User: The target is the flagellar secretion chaperone FliS from Bacillota.

Target sequence: MKRGDSMDRYSNGYEVYQENQISTSSRSGLLLMLYDGALKFLRFALTAMEEKKVEEAHGNLVKVQDILNELMATLNFDAGEIAGKLYSLYEYMNQELIDANIQKDSEKVEKVYGMLEELRNAWAKAMDPA

Starting nanobody, numbered sequentially along the chain: QVQLVETGGGLVQAGGSLRLSCAASGNISSVVITGWFRQAPGKQRELVAAIRGDGSTNYADSVKGRFTISRDNTKGSVYLQMNSLKPEDTAVYYCAAIYKDSSGRRRRYWGRGTQVTVSS

Backbone model:
């Protein structure tokens, strides 16, 4: 069990994603791991903001931005209209997190969390084939 | 530090054409994706067109067949050719991009925007 080394299962999801970029794995598994990692770092950021740990909050928000940049960078434009909508949405989330960090606005972080959670659940449902 | 600069905006009559240019300054290892976004008064910013490093493109339904995104791989400049312009295309147009820096990190940049006004 890898939980005790560095992080909970969401932290581990980001780490596994990085390893899988070198190897090979299903695209659906990689996508959900990225979302789970981002959700984990958002929760850490919210906790840090509540505790007024400014540098910790900053570090976690930057990790989410890195994941959002990865999500944008790996969009498949052959998926049609949805790819453009996702690009727009990830850009919006990035800007909200930048603003949240500057303004110390946890409501913006909570909004991005809800949006990513909704997307994650939609992807998980769509990827539940026979 | 990378900066994105949009040029080519202006006033044009309906049915006319404009060509926007997005030029990047600074050190760039490779482009991942460049997008044109627009924001009309009182509206949310929306994606107009995007082009990836591999040349694949994506367009908003409202501009398909009228707008063409392209890239000069030598200069790294990205263009938006806008034909058959309509008053509803009036907006500030922004260039946004993700580049991979020399350390392999993906960096996100936005331009300051250029105004496009289409008179009826």
């Amino acid at each position: 069990m890898k939980r005790g080394d560095s992080m909970d299962r969401y932290s581990n999801g980001y780490e596994v994603y990085q390893e899988n970029q070198i190897s090979t794995s299903s695209r659906s598994g990689l996508l959900l791991m990225l979302y789970d990692g981002a959700l984990k770092f958002l929760r850490f950021a919210l906790t840090a903001m509540e505790e007024k740990k400014v540098e910790e909050a900053h570090g976690n928000l930057v990790k989410v931005q890195d994941i959002l940049n990865e999500l944008m960078a790996t969009l498949n434009f052959d998926a049609g209209e949805i790819a453009g909508k996702l690009y727009s949405l990830y850009e919006y989330m990035n800007q909200e997190l930048i603003d949240a960090n500057i303004q110390k606005d946890s409501e913006k972080v909570e909004k991005v969390y809800g949006m990513l959670e909704e997307l994650r659940n939609a992807w998980a449902k769509a990827m539940d084939p026979a | 530090q990378v900066q994105l600069v949009e040029t080519g905006g202006g006033l044009v009559q309906a049915g006319g054409s404009l060509r926007l240019s997005c030029a990047a300054s600074g050190n760039i290892s490779s482009v991942v994706i460049t997008g044109w976004f627009r924001q009309a008064p009182g509206k949310q910013r929306e994606l107009v067109a995007a082009i990836r490093g591999d040349g694949s493109t994506n367009y908003a339904d409202s501009v398909k067949g009228r707008f063409t995104i392209s890239r000069d791989n030598t200069k790294g400049s990205v263009y938006l050719q806008m034909n058959s312009l309509k008053p509803e295309d009036t907006a500030v147009y922004y260039c946004a991009a993700i580049y991979k820096d020399s350390s392999g990190r993906r960096r996100r940049y936005w331009g300051r925007g250029t105004q496009v006004t289409v008179s009826s």

Model: Every structure and binding effect discussed here is computed rather than measured.

User: The binder's Ile33, in CDR1, rests against the target's Phe77 and Tyr87. Give a verdict on Ile33Trp: tighter, looser, or the same binding?

Model: Much looser, by prediction. The variant has no reliable modelled placement on FliS. Tryptophan's double ring is probably too bulky for the space beside those two aromatic residues.

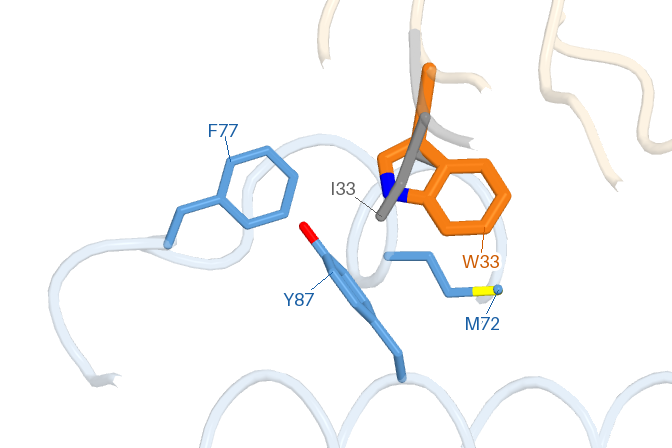
Ile33Trp near the target's Met72, Phe77 and Tyr87, with the old side chain gray, the new one orange and target residues blue. Throughout, dashed lines are the polar contacts of just the one model drawn; the text counts only contacts that most of the models share.

User: Ile51, in CDR2, only grazes the target's Phe77. Does Ile51Leu outperform the starting design?

Model: No, they are predicted to perform alike. Leucine makes the same marginal contact, so Ile51 stays.

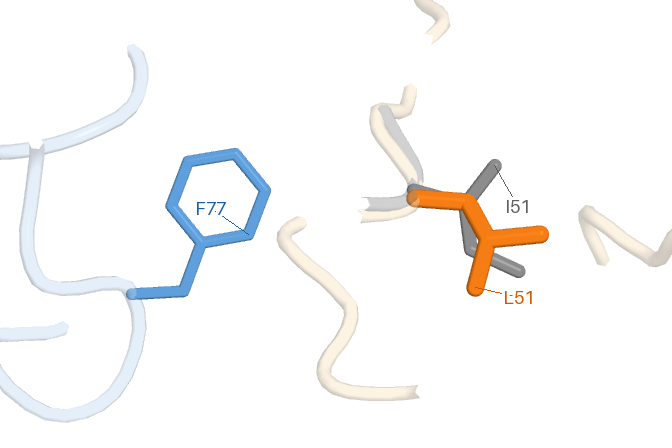
Ile51Leu beside the target's Phe77.

User: Arg52, in CDR2, hydrogen-bonds to the target's backbone at Ala73 and Leu75 and lies against Phe77. Is Arg52Lys likely to gain or lose affinity?

Model: It is predicted to gain, and becomes the current lead. Lysine keeps all those contacts, so they don't explain the improvement. Its smaller charged tip may fit more easily against the backbone carbonyls.

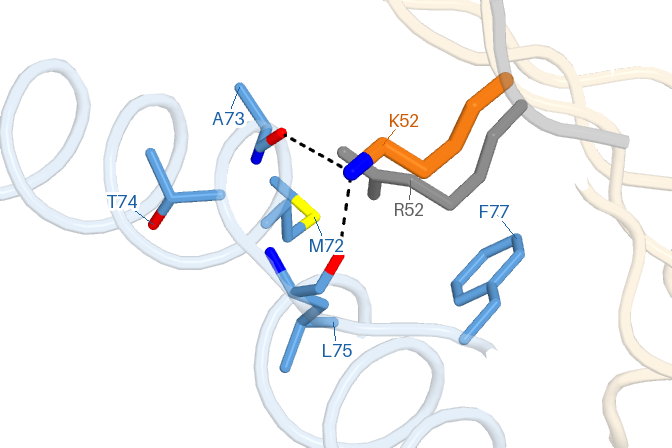
Arg52Lys with the target's Ala73, Leu75 and Phe77.

User: I'm thinking about Ile33Leu, at the position touching the target's Phe77 and Tyr87. Worth it?

Model: Probably, yes. A gain in binding is predicted, and Leu33 joins Lys52 in the current lead. Leucine keeps both aromatic contacts and also reaches the target's Met72. Branching farther from the backbone seems to fill this hydrophobic patch better without adding bulk.

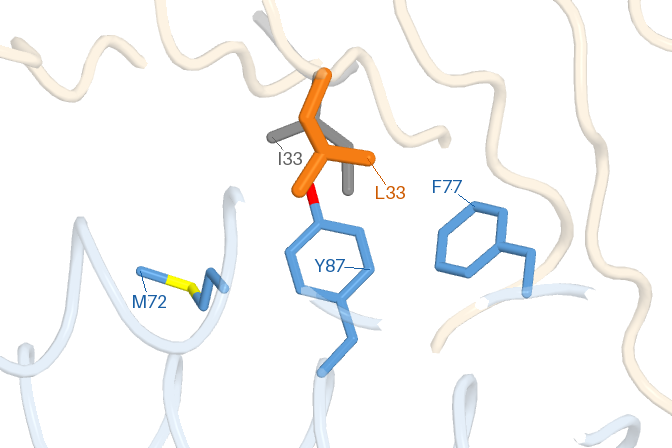
Ile33Leu among the target's Met72, Phe77 and Tyr87.

User: Ala50, in CDR2, also sits against the target's Phe77 and Tyr87. What's the verdict on Ala50Met?

Model: Unfavourable, with far weaker predicted binding. Methionine touches both rings, and the binder's Arg108 picks up the target's Asn69 and Met72. However, the binder's Leu33 loses Met72, Leu47 loses Tyr87, and Lys52 loses its bond to Ala73. The longer side chain probably wedges the surfaces out of alignment.

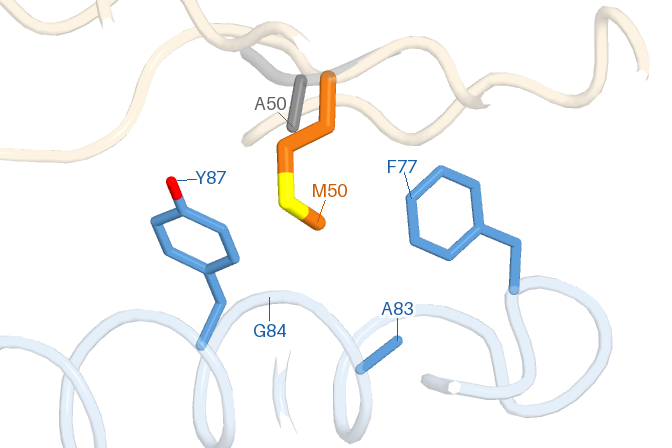
Ala50Met near the target's Phe77, Gly84 and Tyr87.

User: Ser56, in CDR2, just brushes the target's Phe77. Is Ser56Tyr tighter, looser, or the same?

Model: Looser, in the prediction. Tyrosine lies against the target's Phe77 and Asp78, yet the added contact doesn't pay off. One possibility is that the ring shields the aspartate's charge from water.

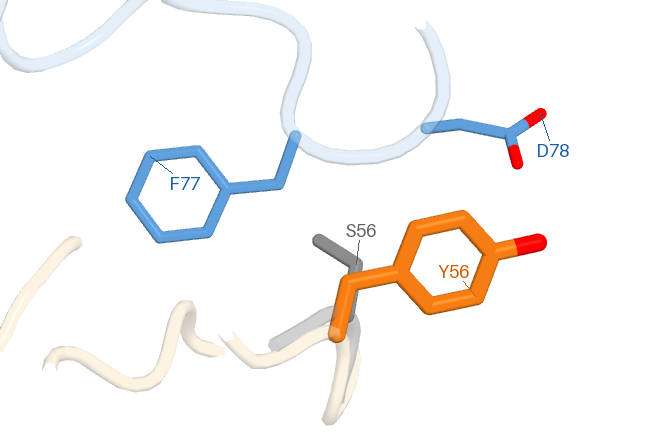
Ser56Tyr beside the target's Phe77 and Asp78.

User: In the current lead, Ile98 of CDR3 contacts the target's Asn69 and Met72. Does Ile98Val bind better?

Model: No, predicted binding is about equal, so Ile98 stays. Valine keeps Met72 but loses Asn69. The binder's Arg106 picks up Asn69, while Val32 loses the target's Ala73. A slightly smaller hydrophobic residue seems sufficient here.

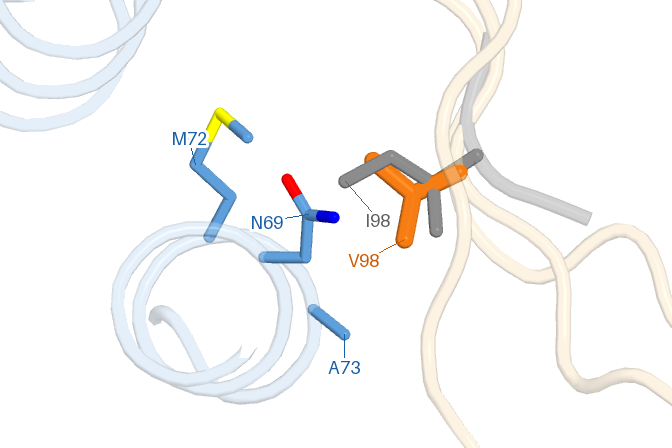
Ile98Val with the target's Asn69, Met72 and Ala73.

User: Arg108, in CDR3, lies along the target's Glu91 and Asn94 and forms a salt bridge with Glu91. Would Arg108Glu gain or lose affinity?

Model: It is predicted to lose a great deal, and no dependable binding arrangement emerges. Reversing the charge probably replaces attraction to Glu91 with repulsion.

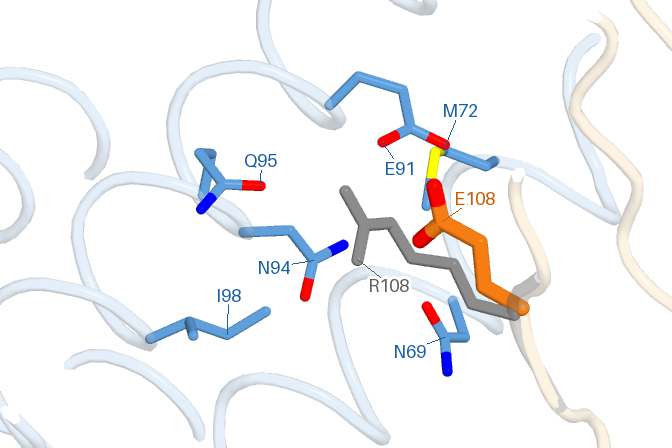
Arg108Glu, overlaid on the earlier design's pose, near the target's Glu91 and Asn94.

User: Leu33 touches the target's Met72, Phe77 and Tyr87. Is Leu33Val worth making?

Model: Probably not; binding is predicted to fall. Valine keeps the two rings but misses Met72. The binder's Ala50 also loses the target's Tyr87, and Ile98 loses Asn69. Valine appears too short to fill the patch.

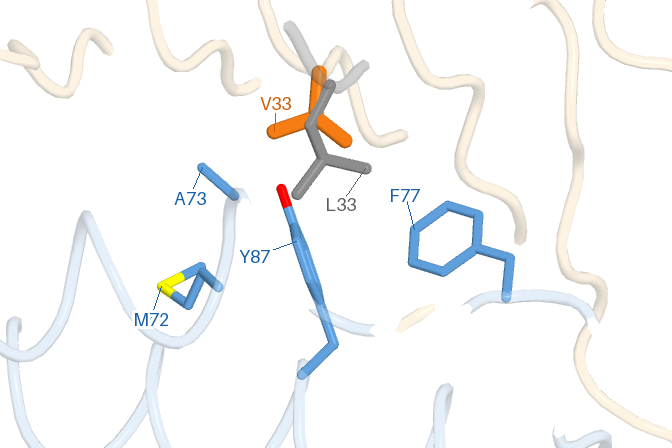
Leu33Val among the target's Met72, Phe77 and Tyr87.

User: Arg106, in CDR3, contacts the target's Glu70 and Ala73, with a salt bridge to Glu70 and a backbone hydrogen bond to Asn69. How does Arg106His fare?

Model: Favourably: predicted binding improves, and His106 enters the current lead. Histidine keeps the backbone bond, sits against Asn69 and Ala73, and trades the salt bridge for a hydrogen bond to Glu70. A compact polar ring may suit this helix surface better than a long, flexible chain.

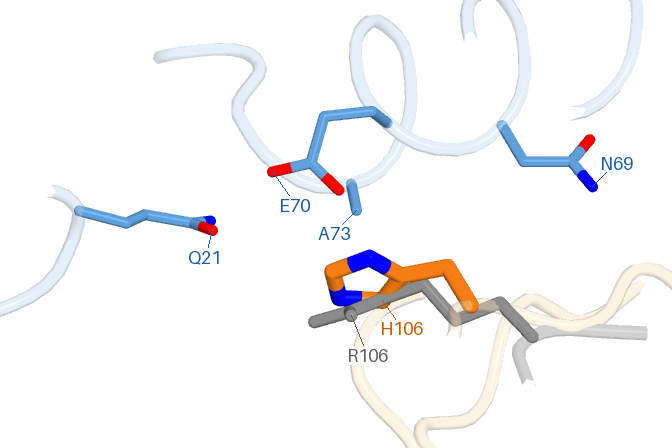
Arg106His with the target's Asn69, Glu70 and Ala73.

User: Ile98 still touches the target's Asn69 and Met72. Give a verdict on Ile98Lys: tighter, looser, or the same?

Model: Predicted to be much looser. Lysine keeps both contacts and adds a salt bridge to the target's Glu91. New hydrogen bonds join the binder's Leu47 backbone to the target's Ser88, and its Arg108 to Gln95, but His106 loses its backbone bond to Asn69. Placing a charge against hydrophobic Met72 may cost more than the new bonds return.

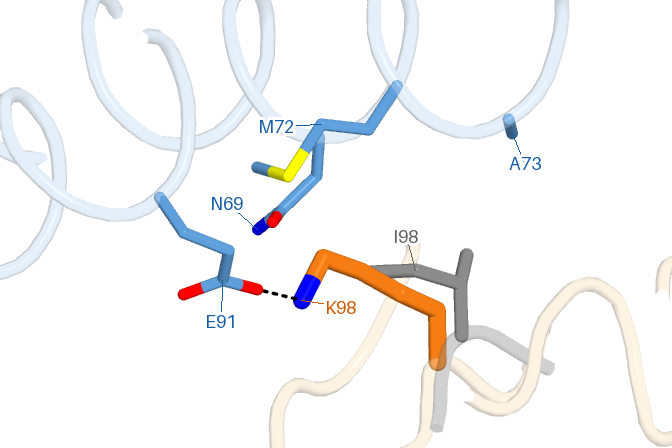
Ile98Lys near the target's Asn69, Met72 and Glu91.

User: Arg107, in CDR3, makes only glancing contact with the target's Asn69. Does Arg107Ser outperform the current lead?

Model: No, the two are predicted to bind alike, and Arg107 is retained. Serine is just as peripheral, which suggests that this arginine's charge contributes little.

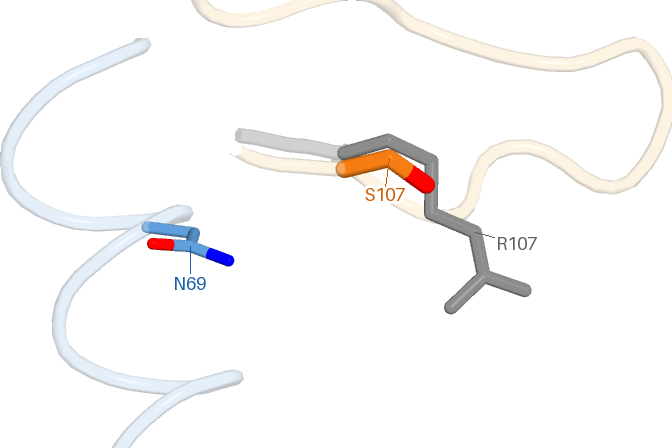
Arg107Ser beside the target's Asn69.

User: Leu33 sits against the target's Met72, Phe77 and Tyr87. Assess whether Leu33Phe gains or loses affinity.

Model: A large loss is predicted. Phenylalanine meets both rings but not Met72. The binder's Ala50 loses the target's Tyr87, Ile98 trades Asn69 for Tyr87, and Gln44 reaches Tyr92. This rearrangement suggests that, like tryptophan, the ring is too large for the site.

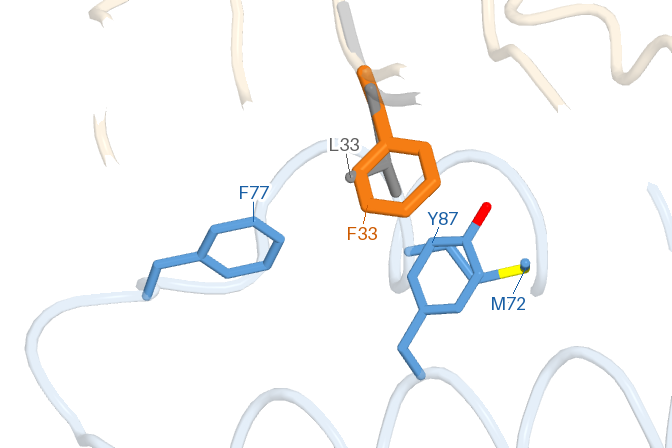
Leu33Phe among the target's Met72, Phe77 and Tyr87.

User: I'm thinking about Ile51Val, where isoleucine skims the target's Phe77. Worth it?

Model: Not for binding; no change is expected, so Ile51 stays. Valine also hardly reaches Phe77, which probably explains why it matters as little as leucine does here.

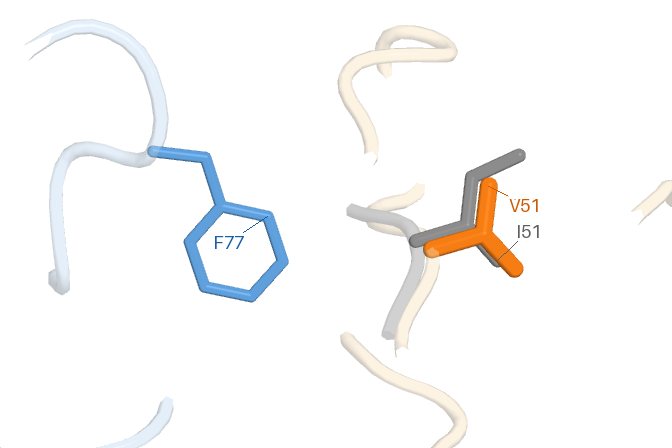
Ile51Val beside the target's Phe77.

User: In the current lead, Lys52 hydrogen-bonds to the backbone of the target's Leu75 and rests on Phe77. What's the verdict on Lys52Asp?

Model: Strongly unfavourable for predicted binding, with no trustworthy model of the complex. Aspartate is short and negative, so it probably can neither reach the backbone carbonyl nor donate a hydrogen bond to it.

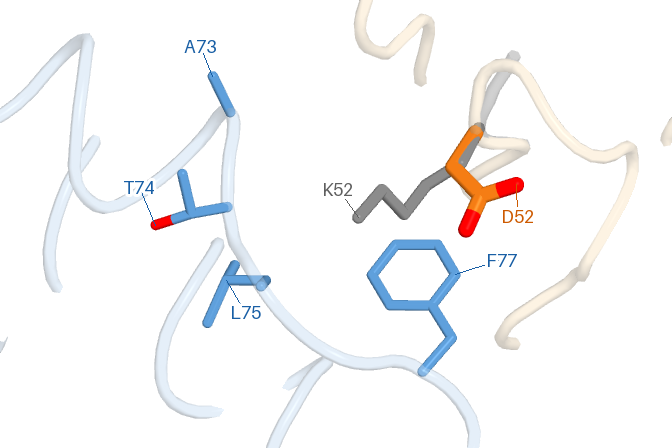
Lys52Asp, overlaid on the earlier design's pose, near the target's Ala73, Leu75 and Phe77.

User: Take Leu33 again, with its contacts to the target's Met72, Phe77 and Tyr87. Is Leu33Pro tighter, looser, or the same?

Model: Far looser, as modelled. Proline touches the target's Ala73 and Tyr87 but gives up Met72 and Phe77. The binder's Val32 loses Ala73, Ala50 loses Tyr87, and Ile98 loses Asn69. Proline likely underfills the patch and may distort the CDR1 backbone.

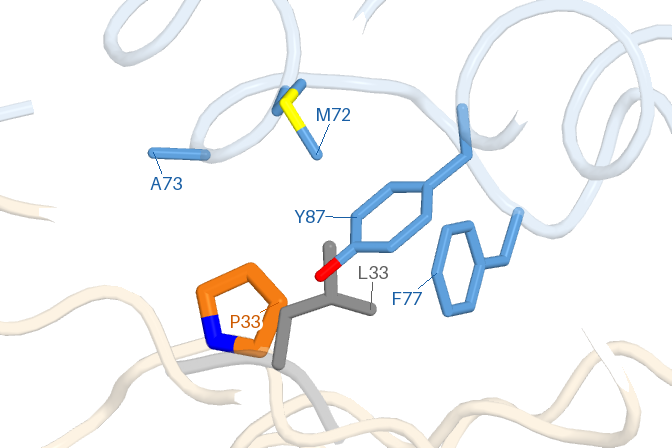
Leu33Pro with the target's Met72, Ala73, Phe77 and Tyr87.

User: Arg108 has its salt bridge to the target's Glu91 and its contact with Asn94. Does Arg108Gln outperform the current lead?

Model: No, it is predicted to underperform badly, and its position on FliS is uncertain. Neutral glutamine brings no charge repulsion, so arginine's positive charge, its reach, or both appear to be needed.

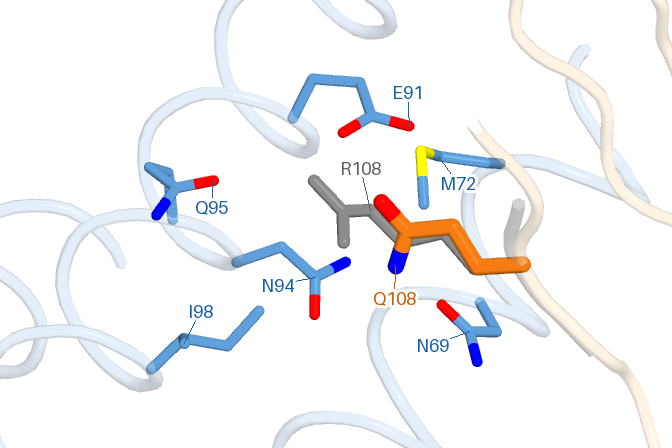
Arg108Gln, overlaid on the earlier design's pose, near the target's Glu91 and Asn94.

User: Lys52 bonds to the target's Leu75 backbone and lies against Phe77. Is Lys52Trp likely to gain or lose affinity?

Model: A steep loss is predicted, with no convincing bound arrangement. The rigid, bulky ring probably cannot deliver a hydrogen-bond donor to that backbone as flexible lysine and arginine do.

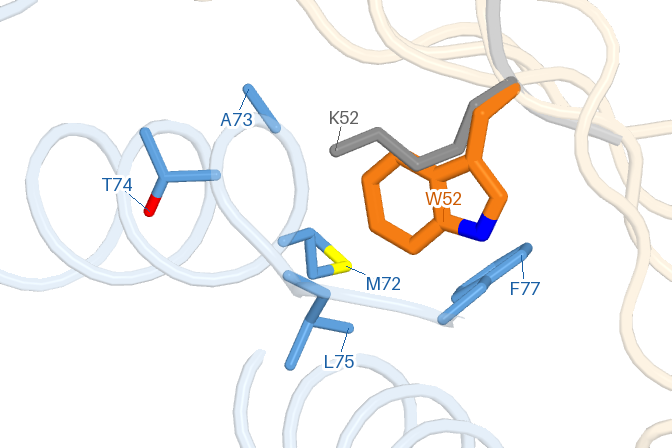
Lys52Trp, overlaid on the earlier design's pose, near the target's Ala73, Leu75 and Phe77.

User: Which design comes out best overall?

Model: The Ile33Leu/Arg52Lys/Arg106His variant. It is predicted to bind far better than the starting nanobody, and its interface is modelled with confidence.

Final sequence: QVQLVETGGGLVQAGGSLRLSCAASGNISSVVLTGWFRQAPGKQRELVAAIKGDGSTNYADSVKGRFTISRDNTKGSVYLQMNSLKPEDTAVYYCAAIYKDSSGRHRRYWGRGTQVTVSS

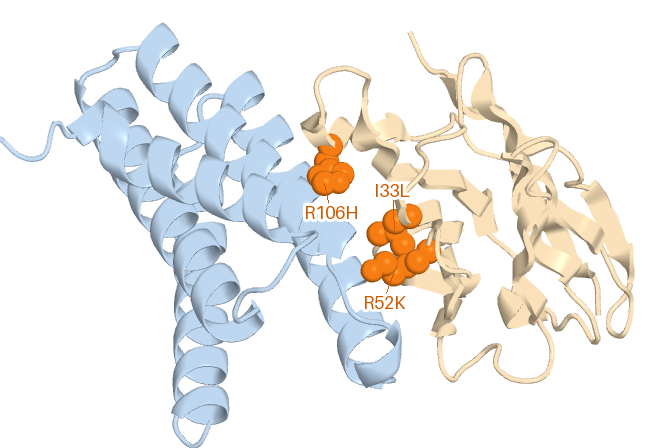
The whole final complex, with the target pale blue, the binder pale orange and the side chains that differ from the start as orange spheres.

User: What does this target want from a binder?

Model: The predictions favor a close hydrophobic fit to the target's Met72, Phe77 and Tyr87. On the binder, that means leucine at 33, a small residue such as alanine at 50, and isoleucine or valine at 98. The framework's Phe37 and Leu47 also contact the target's Tyr87, though neither is varied here.

Around that patch, they favor specific polar partners: lysine at binder position 52 for the target's Leu75 backbone, histidine at 106 for Asn69 and Glu70, and arginine at 108 for Glu91. Untested contacts in the final model include the binder's Arg105 pairing with the target's Asp66, and hydrogen bonds from Trp110 to Glu91 and from Asn58 to the Gly80 backbone. Binder positions 51 and 107 tolerate the substitutions tried.

The predictions argue against aromatic residues, valine or proline at 33, added bulk at 50 or 56, and lysine at 98. They also disfavor aspartate or tryptophan at 52 and removing the positive charge at 108. Extra contacts alone do not ensure better predicted binding, especially when they displace existing ones.